# A minibinder against the exposed strands of a bacterial tRNA-(guanine-N1)-methyltransferase

The binder covers a surface of bacterial tRNA-(guanine-N1)-methyltransferase made of an exposed strand edge near the C terminus and a largely hydrophobic face that includes N-terminal residues. Its first strand pairs with the edge through backbone hydrogen bonds, while its second and third strands lay side chains across the face. All structures and binding effects are computational predictions, not experimental measurements.

Target sequence: MIPAYPLGVHILLARVDDSVYALSGKCIHMACPLYMGILKGDILTCPCHDWQYNIRTGEFLDAAELILEKYKLKSENGKLYILLTKEEPK

Starting binder: NKRELFVELYYDEKTGVVIFIAIEDDRLIIEIYNKNGNGLPIIVDAANLSEEEIEEIIEEAYKIAEKFQ

A model of the two together, with the target as the first chain:
């Protein structure tokens, strides 16, 4: 798992099998850095309070309505792109 | 007021380094990250750069990233 901050957006990059996933880098509970946790199979465990997420969907396992933000990835001409949303002042 | 941006991403699986490449407001923004949470920003004024010059800068950034593990 790799933490990254492209254009100030805190993300977590993880490869599971042959797929790359991009999620919010901060746990929903207390904003702990998720890259310091454990990824086992599809289950990402936060290091602070053991909140568990599905890495493919971002869903919190105990309450699926709580979802880590998931960033879209696309492949074009052999290159990989991430779709980021940036806050603009006004 | 949110703006969506496509950002080029290179994920080097051998080294675990990732590179983001974007052009925003006439700036070439390259950001290199490793699995230890270290980051290296490379920001260049691109208003007067050709596409060829931009590609050369990107290639140099790939070389820097090889050492950033």
């Amino acid at each position: 798992m790799i933490p990254a901050y492209p254009l100030g957006v805190h993300i977590l990059l993880a490869r599971v099998d042959d797929s790359v996933y991009a999620l919010s880098g901060k746990c929903i509970h207390m904003a702990c850095p998720l890259y310091m946790g454990i990824l086992k199979g599809d289950i990402l465990t936060c290091p602070c309070h053991d909140w568990q997420y599905n890495i493919r969907t971002g869903e919190f396992l105990d309450a699926a309505e709580l979802i880590l933000e998931k960033y879209k990835l696309k492949s074009e001409n052999g290159k990989l792109y991430i779709l980021l949303t940036k806050e603009e002042p006004k | 007021n949110k703006r969506e941006l496509f950002v080029e991403l290179y994920y080097d699986e051998k080294t675990g380094v990732v590179i983001f490449i974007a052009i925003e407001d006439d700036r070439l923004i390259i950001e290199i990250y490793n699995k230890n949470g270290n980051g290296l920003p490379i920001i260049v004024d691109a208003a007067n750069l050709s596409e060829e010059e931009i590609e050369e800068i990107i290639e140099e950034a790939y070389k820097i990233a090889e050492k950033f593990q």

Each step adds mutations to the baseline, the best design so far, and is judged against it. Mutations carry forward only when a step becomes the new baseline.

## The strand edge and adjoining face

Step 1 combines E4K, E8I and V17F and is predicted to weaken binding greatly. In the baseline, binder E4 and E8 rest on target L83 and Y81, and binder V17 grazes target I2. The mutant cannot be placed reliably, so its contacts are unknown. Losing negative charge beside a lysine-rich target strand may contribute.

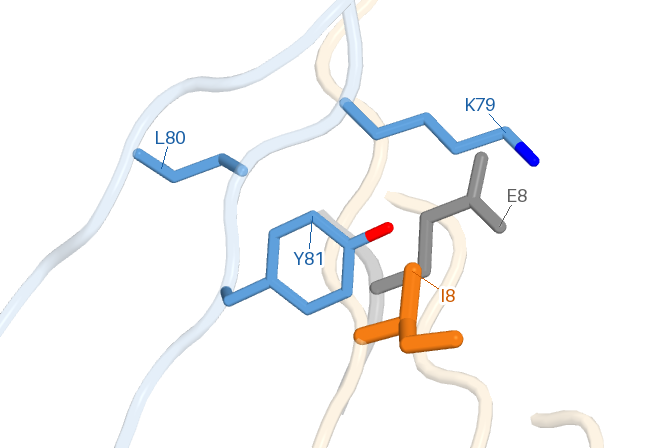
E8I near target K79, L80 and Y81, with the old side chain gray, the new one orange and target residues blue. Dashes in these pictures mark polar contacts in a single prediction; some don't hold up in repeat predictions, and the text doesn't count them.

With Y11L and Y33V in step 2, predicted affinity decreases sharply. Binder Y11 originally covers target I2 and L13, while binder Y33 lies over target A4 and Y5 and hydrogen-bonds to the latter's backbone. No dependable binding mode emerges. The smaller replacements probably cover less surface, and valine has no hydroxyl for that bond.

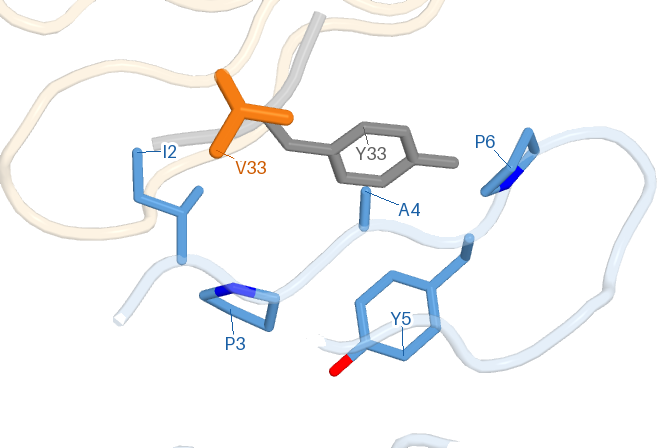
Y33V beside the target segment from I2 to P6.

Step 3, N1Q with L9I, is predicted to bind more weakly. Binder Q1 keeps the backbone hydrogen bond to target E88. At binder position 9, isoleucine still bonds to the backbone of target L80 but trades contact with target L13 for I82. Its branching near the backbone may suit this hydrophobic site less well.

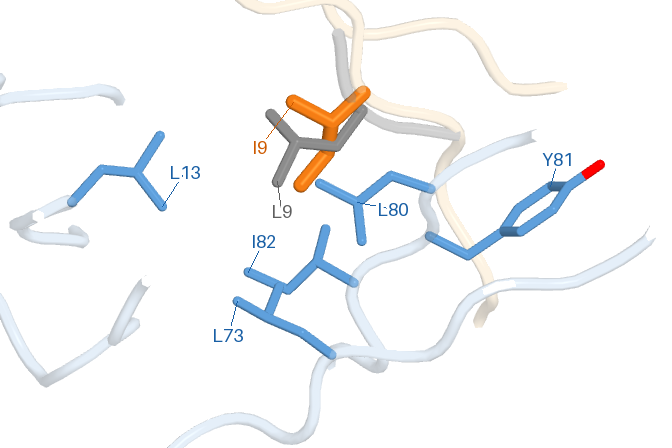
L9I among target L13, L80 and I82.

The modelled interaction gets much weaker in step 4, which introduces F20W and E31Q. Binder F20, on the second strand, sits among target A4, P6, I11, L13 and I82, and binder E31 hydrogen-bonds to the backbone of target L7. The mutant's placement is uncertain, but tryptophan may be too large for the phenylalanine site.

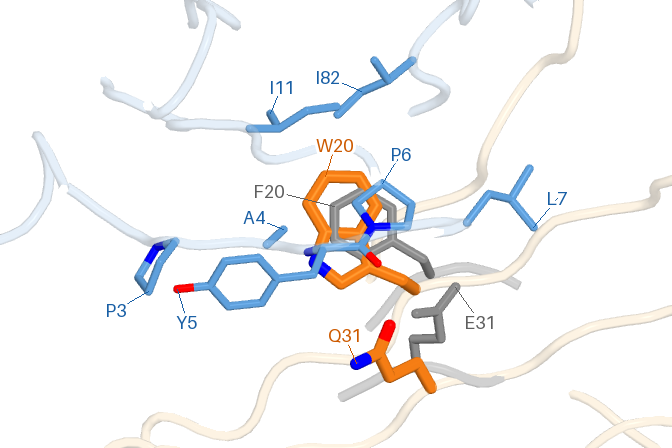
F20W and E31Q near target A4, P6, L7, I11 and I82.

Step 5 pairs L5P with Y33F and is predicted to weaken binding severely. There is no trustworthy complex to inspect, although chemistry suggests a cost for each mutation. Proline lacks the amide hydrogen used in strand pairing, here with target L84, and phenylalanine lacks the hydroxyl that reaches the backbone of target Y5.

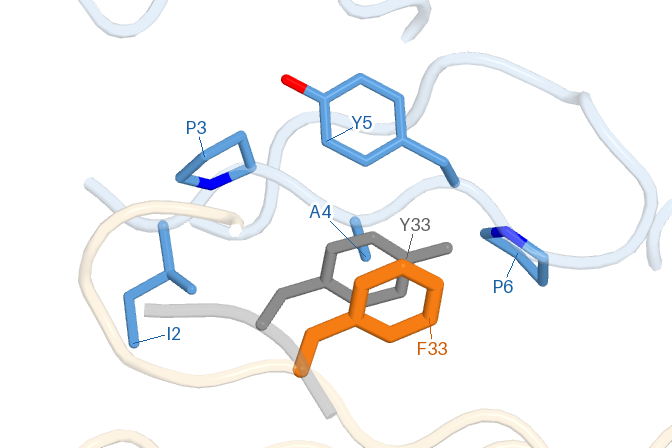
Y33F alongside target A4, Y5 and P6.

Step 6 introduces R3Y, F6W and Y11W, and predicted affinity increases, making this the new baseline. Binder W6 keeps the phenylalanine's contacts with target K74 and L83 and spreads onto K72, L73, Y81 and I82. Binder W11 likewise extends beyond target I2 and L13 to A14, R15 and V20. Binder Y3 retains the backbone bond to target K86 and leans on that residue instead of E88. Broader coverage by the indole rings plausibly explains the gain, though no mutation is tested alone.

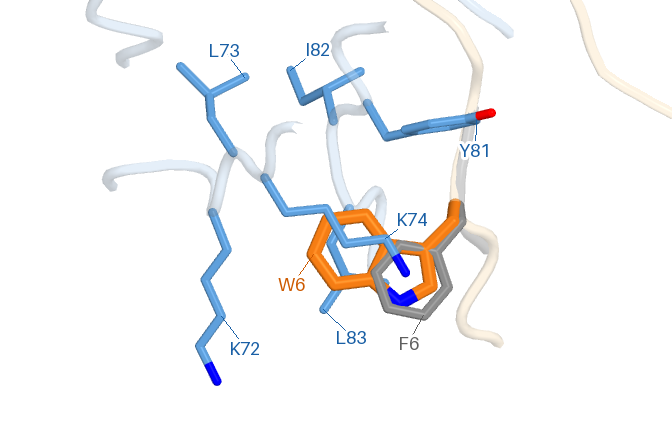
F6W against target K72 to K74 and Y81 to L83.

## Along the paired strand

Predicted affinity is essentially unchanged by E4D and V18L in step 7, and neither is kept. Binder D4 stays against target L83 and adds a hydrogen bond to T85, while binder W11 gains a backbone hydrogen bond to target R15. Binder L18 keeps target L13 but loses I2, so gains and losses may cancel.

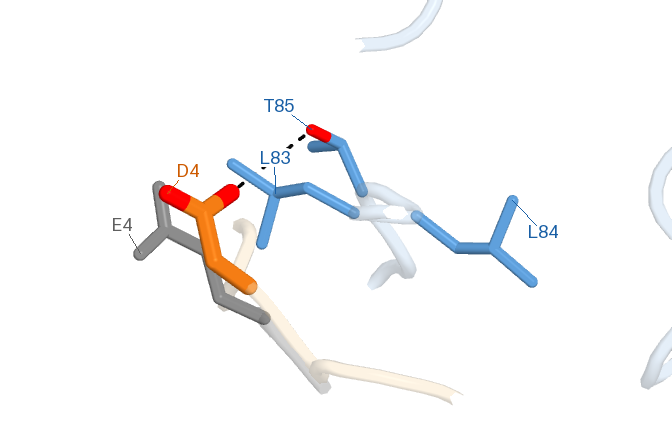
E4D next to target L83, L84 and T85.

Step 8, L9F with E31L, leaves the modelled interaction about as strong, and the baseline stands. Binder F9 additionally reaches target L73, Y81 and I82. Binder L31 still meets target P6 but cannot hydrogen-bond to L7, which also loses its contact with binder I29. Better filling of one site may offset looser contact at the other.

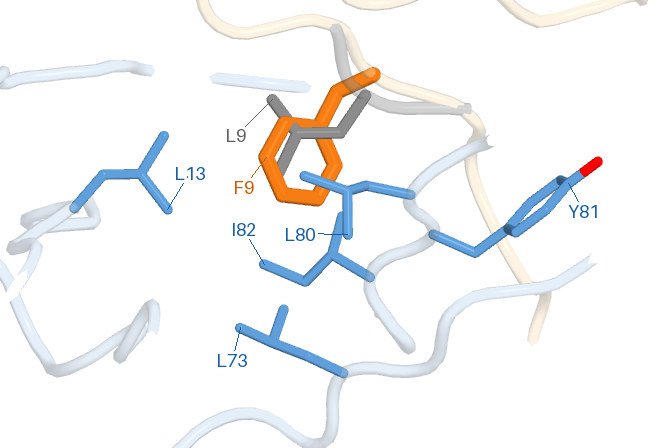
L9F among target L13, L73, L80, Y81 and I82.

In step 9, L5N and E13F are predicted to weaken binding. Binder N5 preserves the pairing with target L84 and adds contact with L7, though this puts a polar amide against a hydrophobic residue. Binder F13, in a loop, still lies against target R15 but forfeits the glutamate's salt bridge. Either change could be responsible.

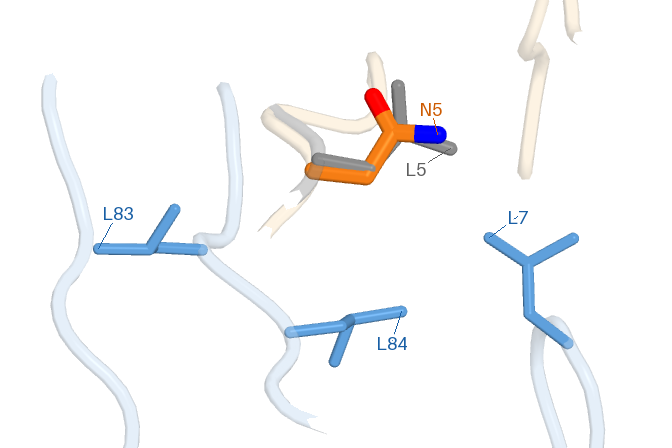
L5N near target L7, L83 and L84.

## The rim of the interface

With N1G and G16D, step 10 is predicted to bind more tightly and becomes the baseline. Binder G1 keeps the backbone bond to target E88, which needs no side chain. On the second strand, binder D16 settles against target I2, which glycine hardly reached. That added contact may help, but the two effects are not separated.

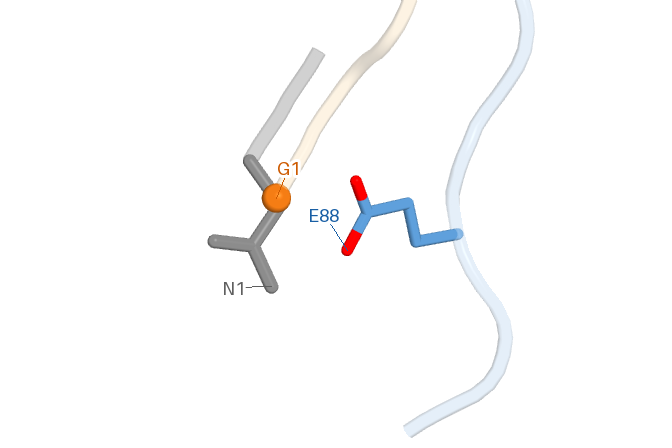
N1G beside target E88.

Step 11 makes E24D and N36H, and the modelled interaction gets stronger, so both carry forward. The shorter binder D24 retains the salt bridge to target K86, and binder H36, like the asparagine, only brushes target Y35. Binder R27 now lies near the like-charged target K86. These contacts do not explain the gain.

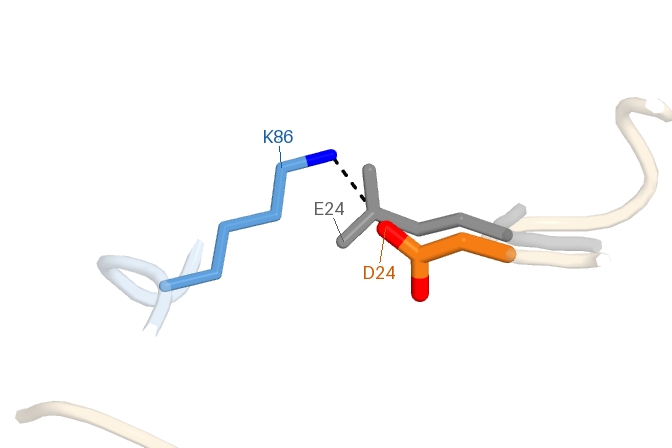
E24D beside target K86.

## Across the binder's sheet

Predicted affinity decreases steeply with W6R and Y33I in step 12. Binder R6 forms a salt bridge to target E76 but keeps only L83 from the tryptophan's broad footprint. Binder I33 touches target A4 but loses Y5 and its backbone bond. Binder F20 also leaves target I11, and binder E31 loses its bond to target L7. The new charge pair apparently cannot replace so much packing and hydrogen bonding.

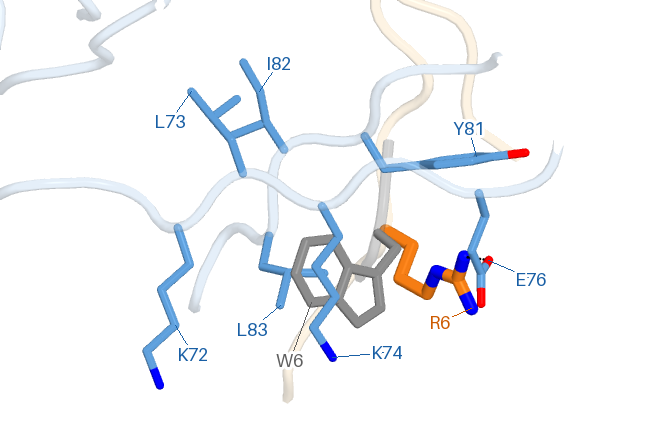
W6R with target K74, E76, Y81, L83 and their neighbors.

Step 13, E8P with D24N, is predicted to bind more weakly. Binder P8 still contacts target Y81, but its neighbor L9 shifts from target L13 to I82, perhaps because proline distorts the strand. Neutral binder N24 gives up the salt bridge to target K86. A new contact between binder A22 and target L7 seems insufficient compensation.

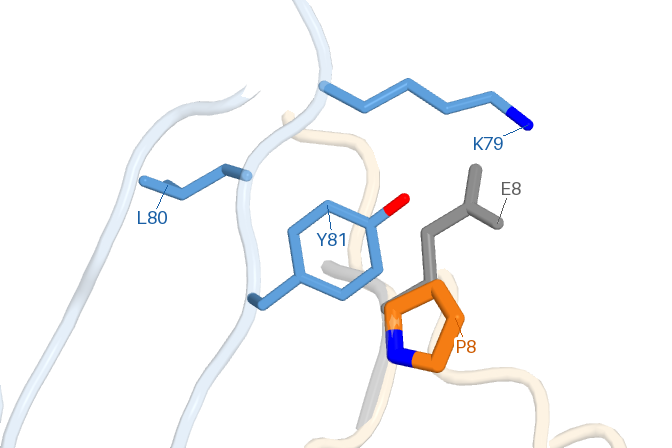
E8P opposite target K79, L80 and Y81.

L5V and E31N are predicted to weaken binding in step 14. Binder V5 maintains the pairing with target L84, and binder F20 regains contact with target L13. Binder N31, however, loses both the packing against target P6 and the bond to the L7 backbone, suggesting that it is too short.

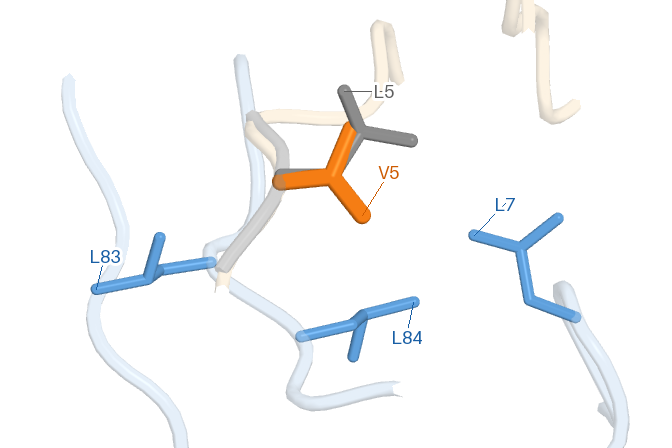
L5V near target L7, L83 and L84.

The modelled interaction gets weaker in step 15, which combines K2N and G37Y. In the baseline, binder K2 lies along target T85 and forms a salt bridge with E87, whereas asparagine retains only T85. Binder G37 skims target P3, and the much larger tyrosine finds no lasting partner. Loss of either the charge pair or glycine's flexibility could matter.

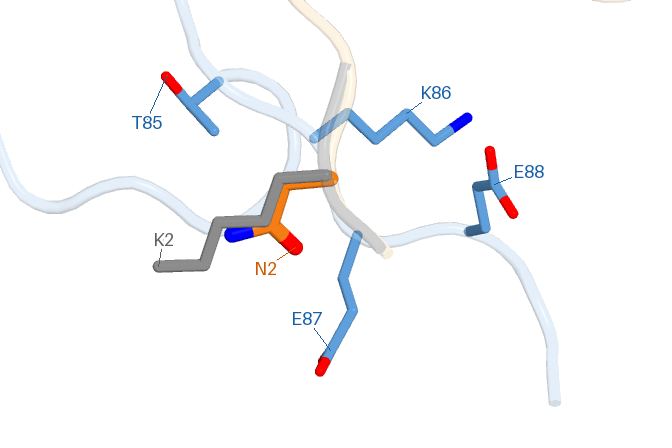
K2N along the target segment from T85 to E88.

Step 16 brings L5A and F20W and is predicted to bind far more weakly. Binder A5 still pairs with target L84. Binder W20 keeps target P6 but abandons A4, I11 and I82 for Y5 and L7, while binder I29 and E31 lose their packing on target L7 and P6. A salt bridge appears between binder E8 and target K79. Together with step 4, this suggests that tryptophan fits poorly here, although neither step isolates it.

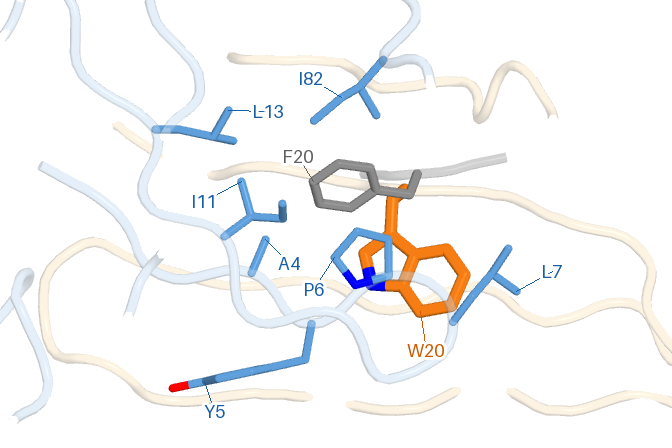
F20W amid target A4 to L7, I11, L13 and I82.

## The loops and the third strand

With E13D and G37V in step 17, predicted affinity decreases greatly. Binder D13 keeps its charge but scarcely reaches target R15, and the salt bridge disappears. Binder V37 makes no persistent target contact. Glutamate's length probably matters, though replacing glycine may also strain the binder's fold.

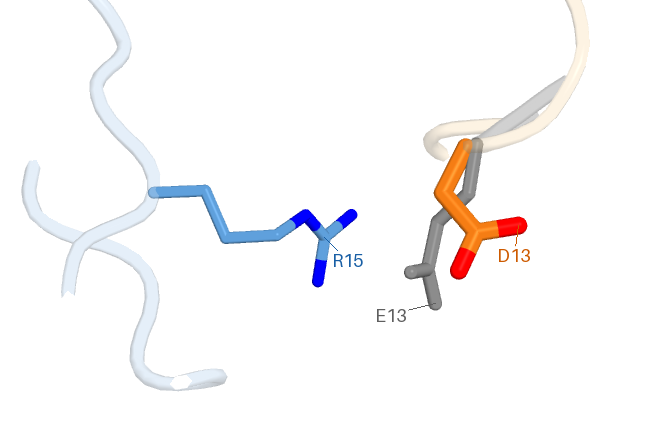
E13D beside target R15.

Step 18, G1S with Y62K, makes no appreciable difference to predicted affinity and is not retained. Binder S1 adds a hydrogen bond to target E88, and binder E8 gains contact with target K79. Binder position 62, in the helix, stays clear of the target. A polar bond at the chain end may add little because water competes for it.

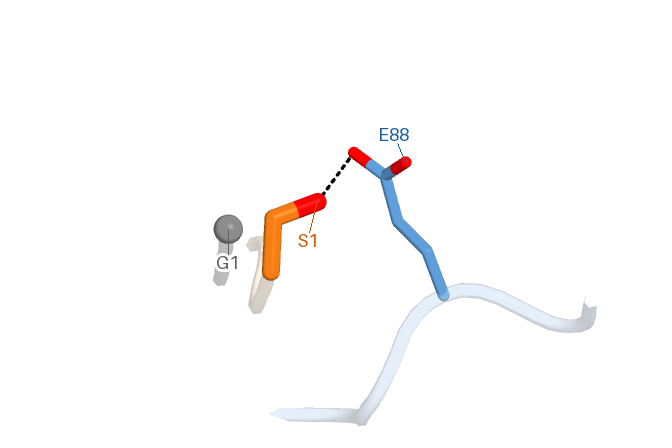
G1S beside target E88.

Step 19 introduces I29V and E31D, which are predicted to weaken binding. Each shortens a third-strand side chain by one carbon. Binder V29 now barely meets target L7, and binder D31 draws away from target P6 and loses the bond to the L7 backbone. Similar chemistry appears insufficient without the reach.

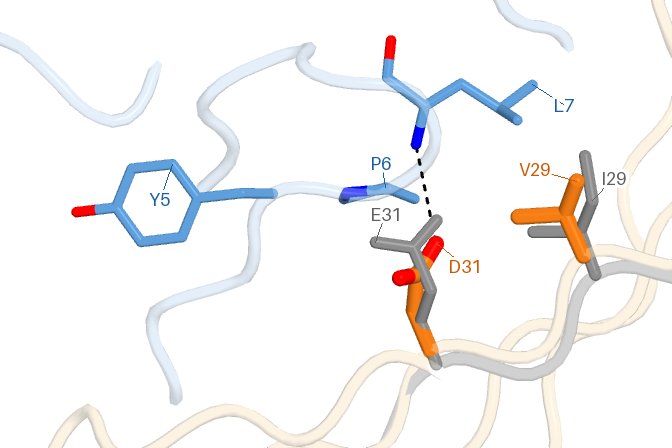
E31D and I29V facing target Y5, P6 and L7.

## The whole interface

The best design is the baseline set in step 11, carrying N1G, R3Y, F6W, Y11W, G16D, E24D and N36H. It is predicted to bind far more tightly than the starting binder, and its interface is modelled with confidence.

Final binder: GKYELWVELYWDEKTDVVIFIAIDDDRLIIEIYNKHGNGLPIIVDAANLSEEEIEEIIEEAYKIAEKFQ

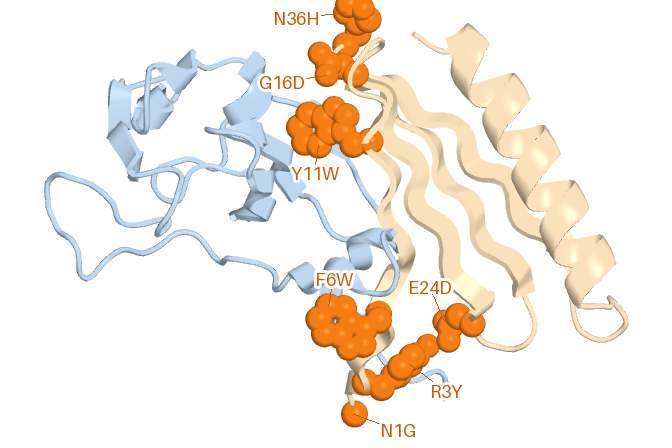
The final complex, with the target pale blue, the binder pale orange and side chains that differ from the start shown as orange spheres.

The predictions favor a regular first strand, with backbone bonds from binder positions 1, 3, 5, 7 and 9 to target E88, K86, L84, I82 and L80. Side-chain preferences are inferred from combined mutations. Tryptophan suits binder position 6, over target K72 to K74 and Y81 to L83, and position 11, over target I2 and L13 to R15. Binder position 9 accepts leucine and apparently phenylalanine, while position 20 favors phenylalanine.

Along target A4 to L7, the predictions favor binder I29 for packing, with E31 and Y33 long and polar enough to hydrogen-bond to the backbone. At the rim, they favor salt bridges from binder K2, E13 and D24 to target E87, R15 and K86. They argue against proline in the paired strand, tryptophan at binder position 20, shorter side chains at 13, 29, 31 and 33, bulky replacements for binder G37, and removal of those rim charges.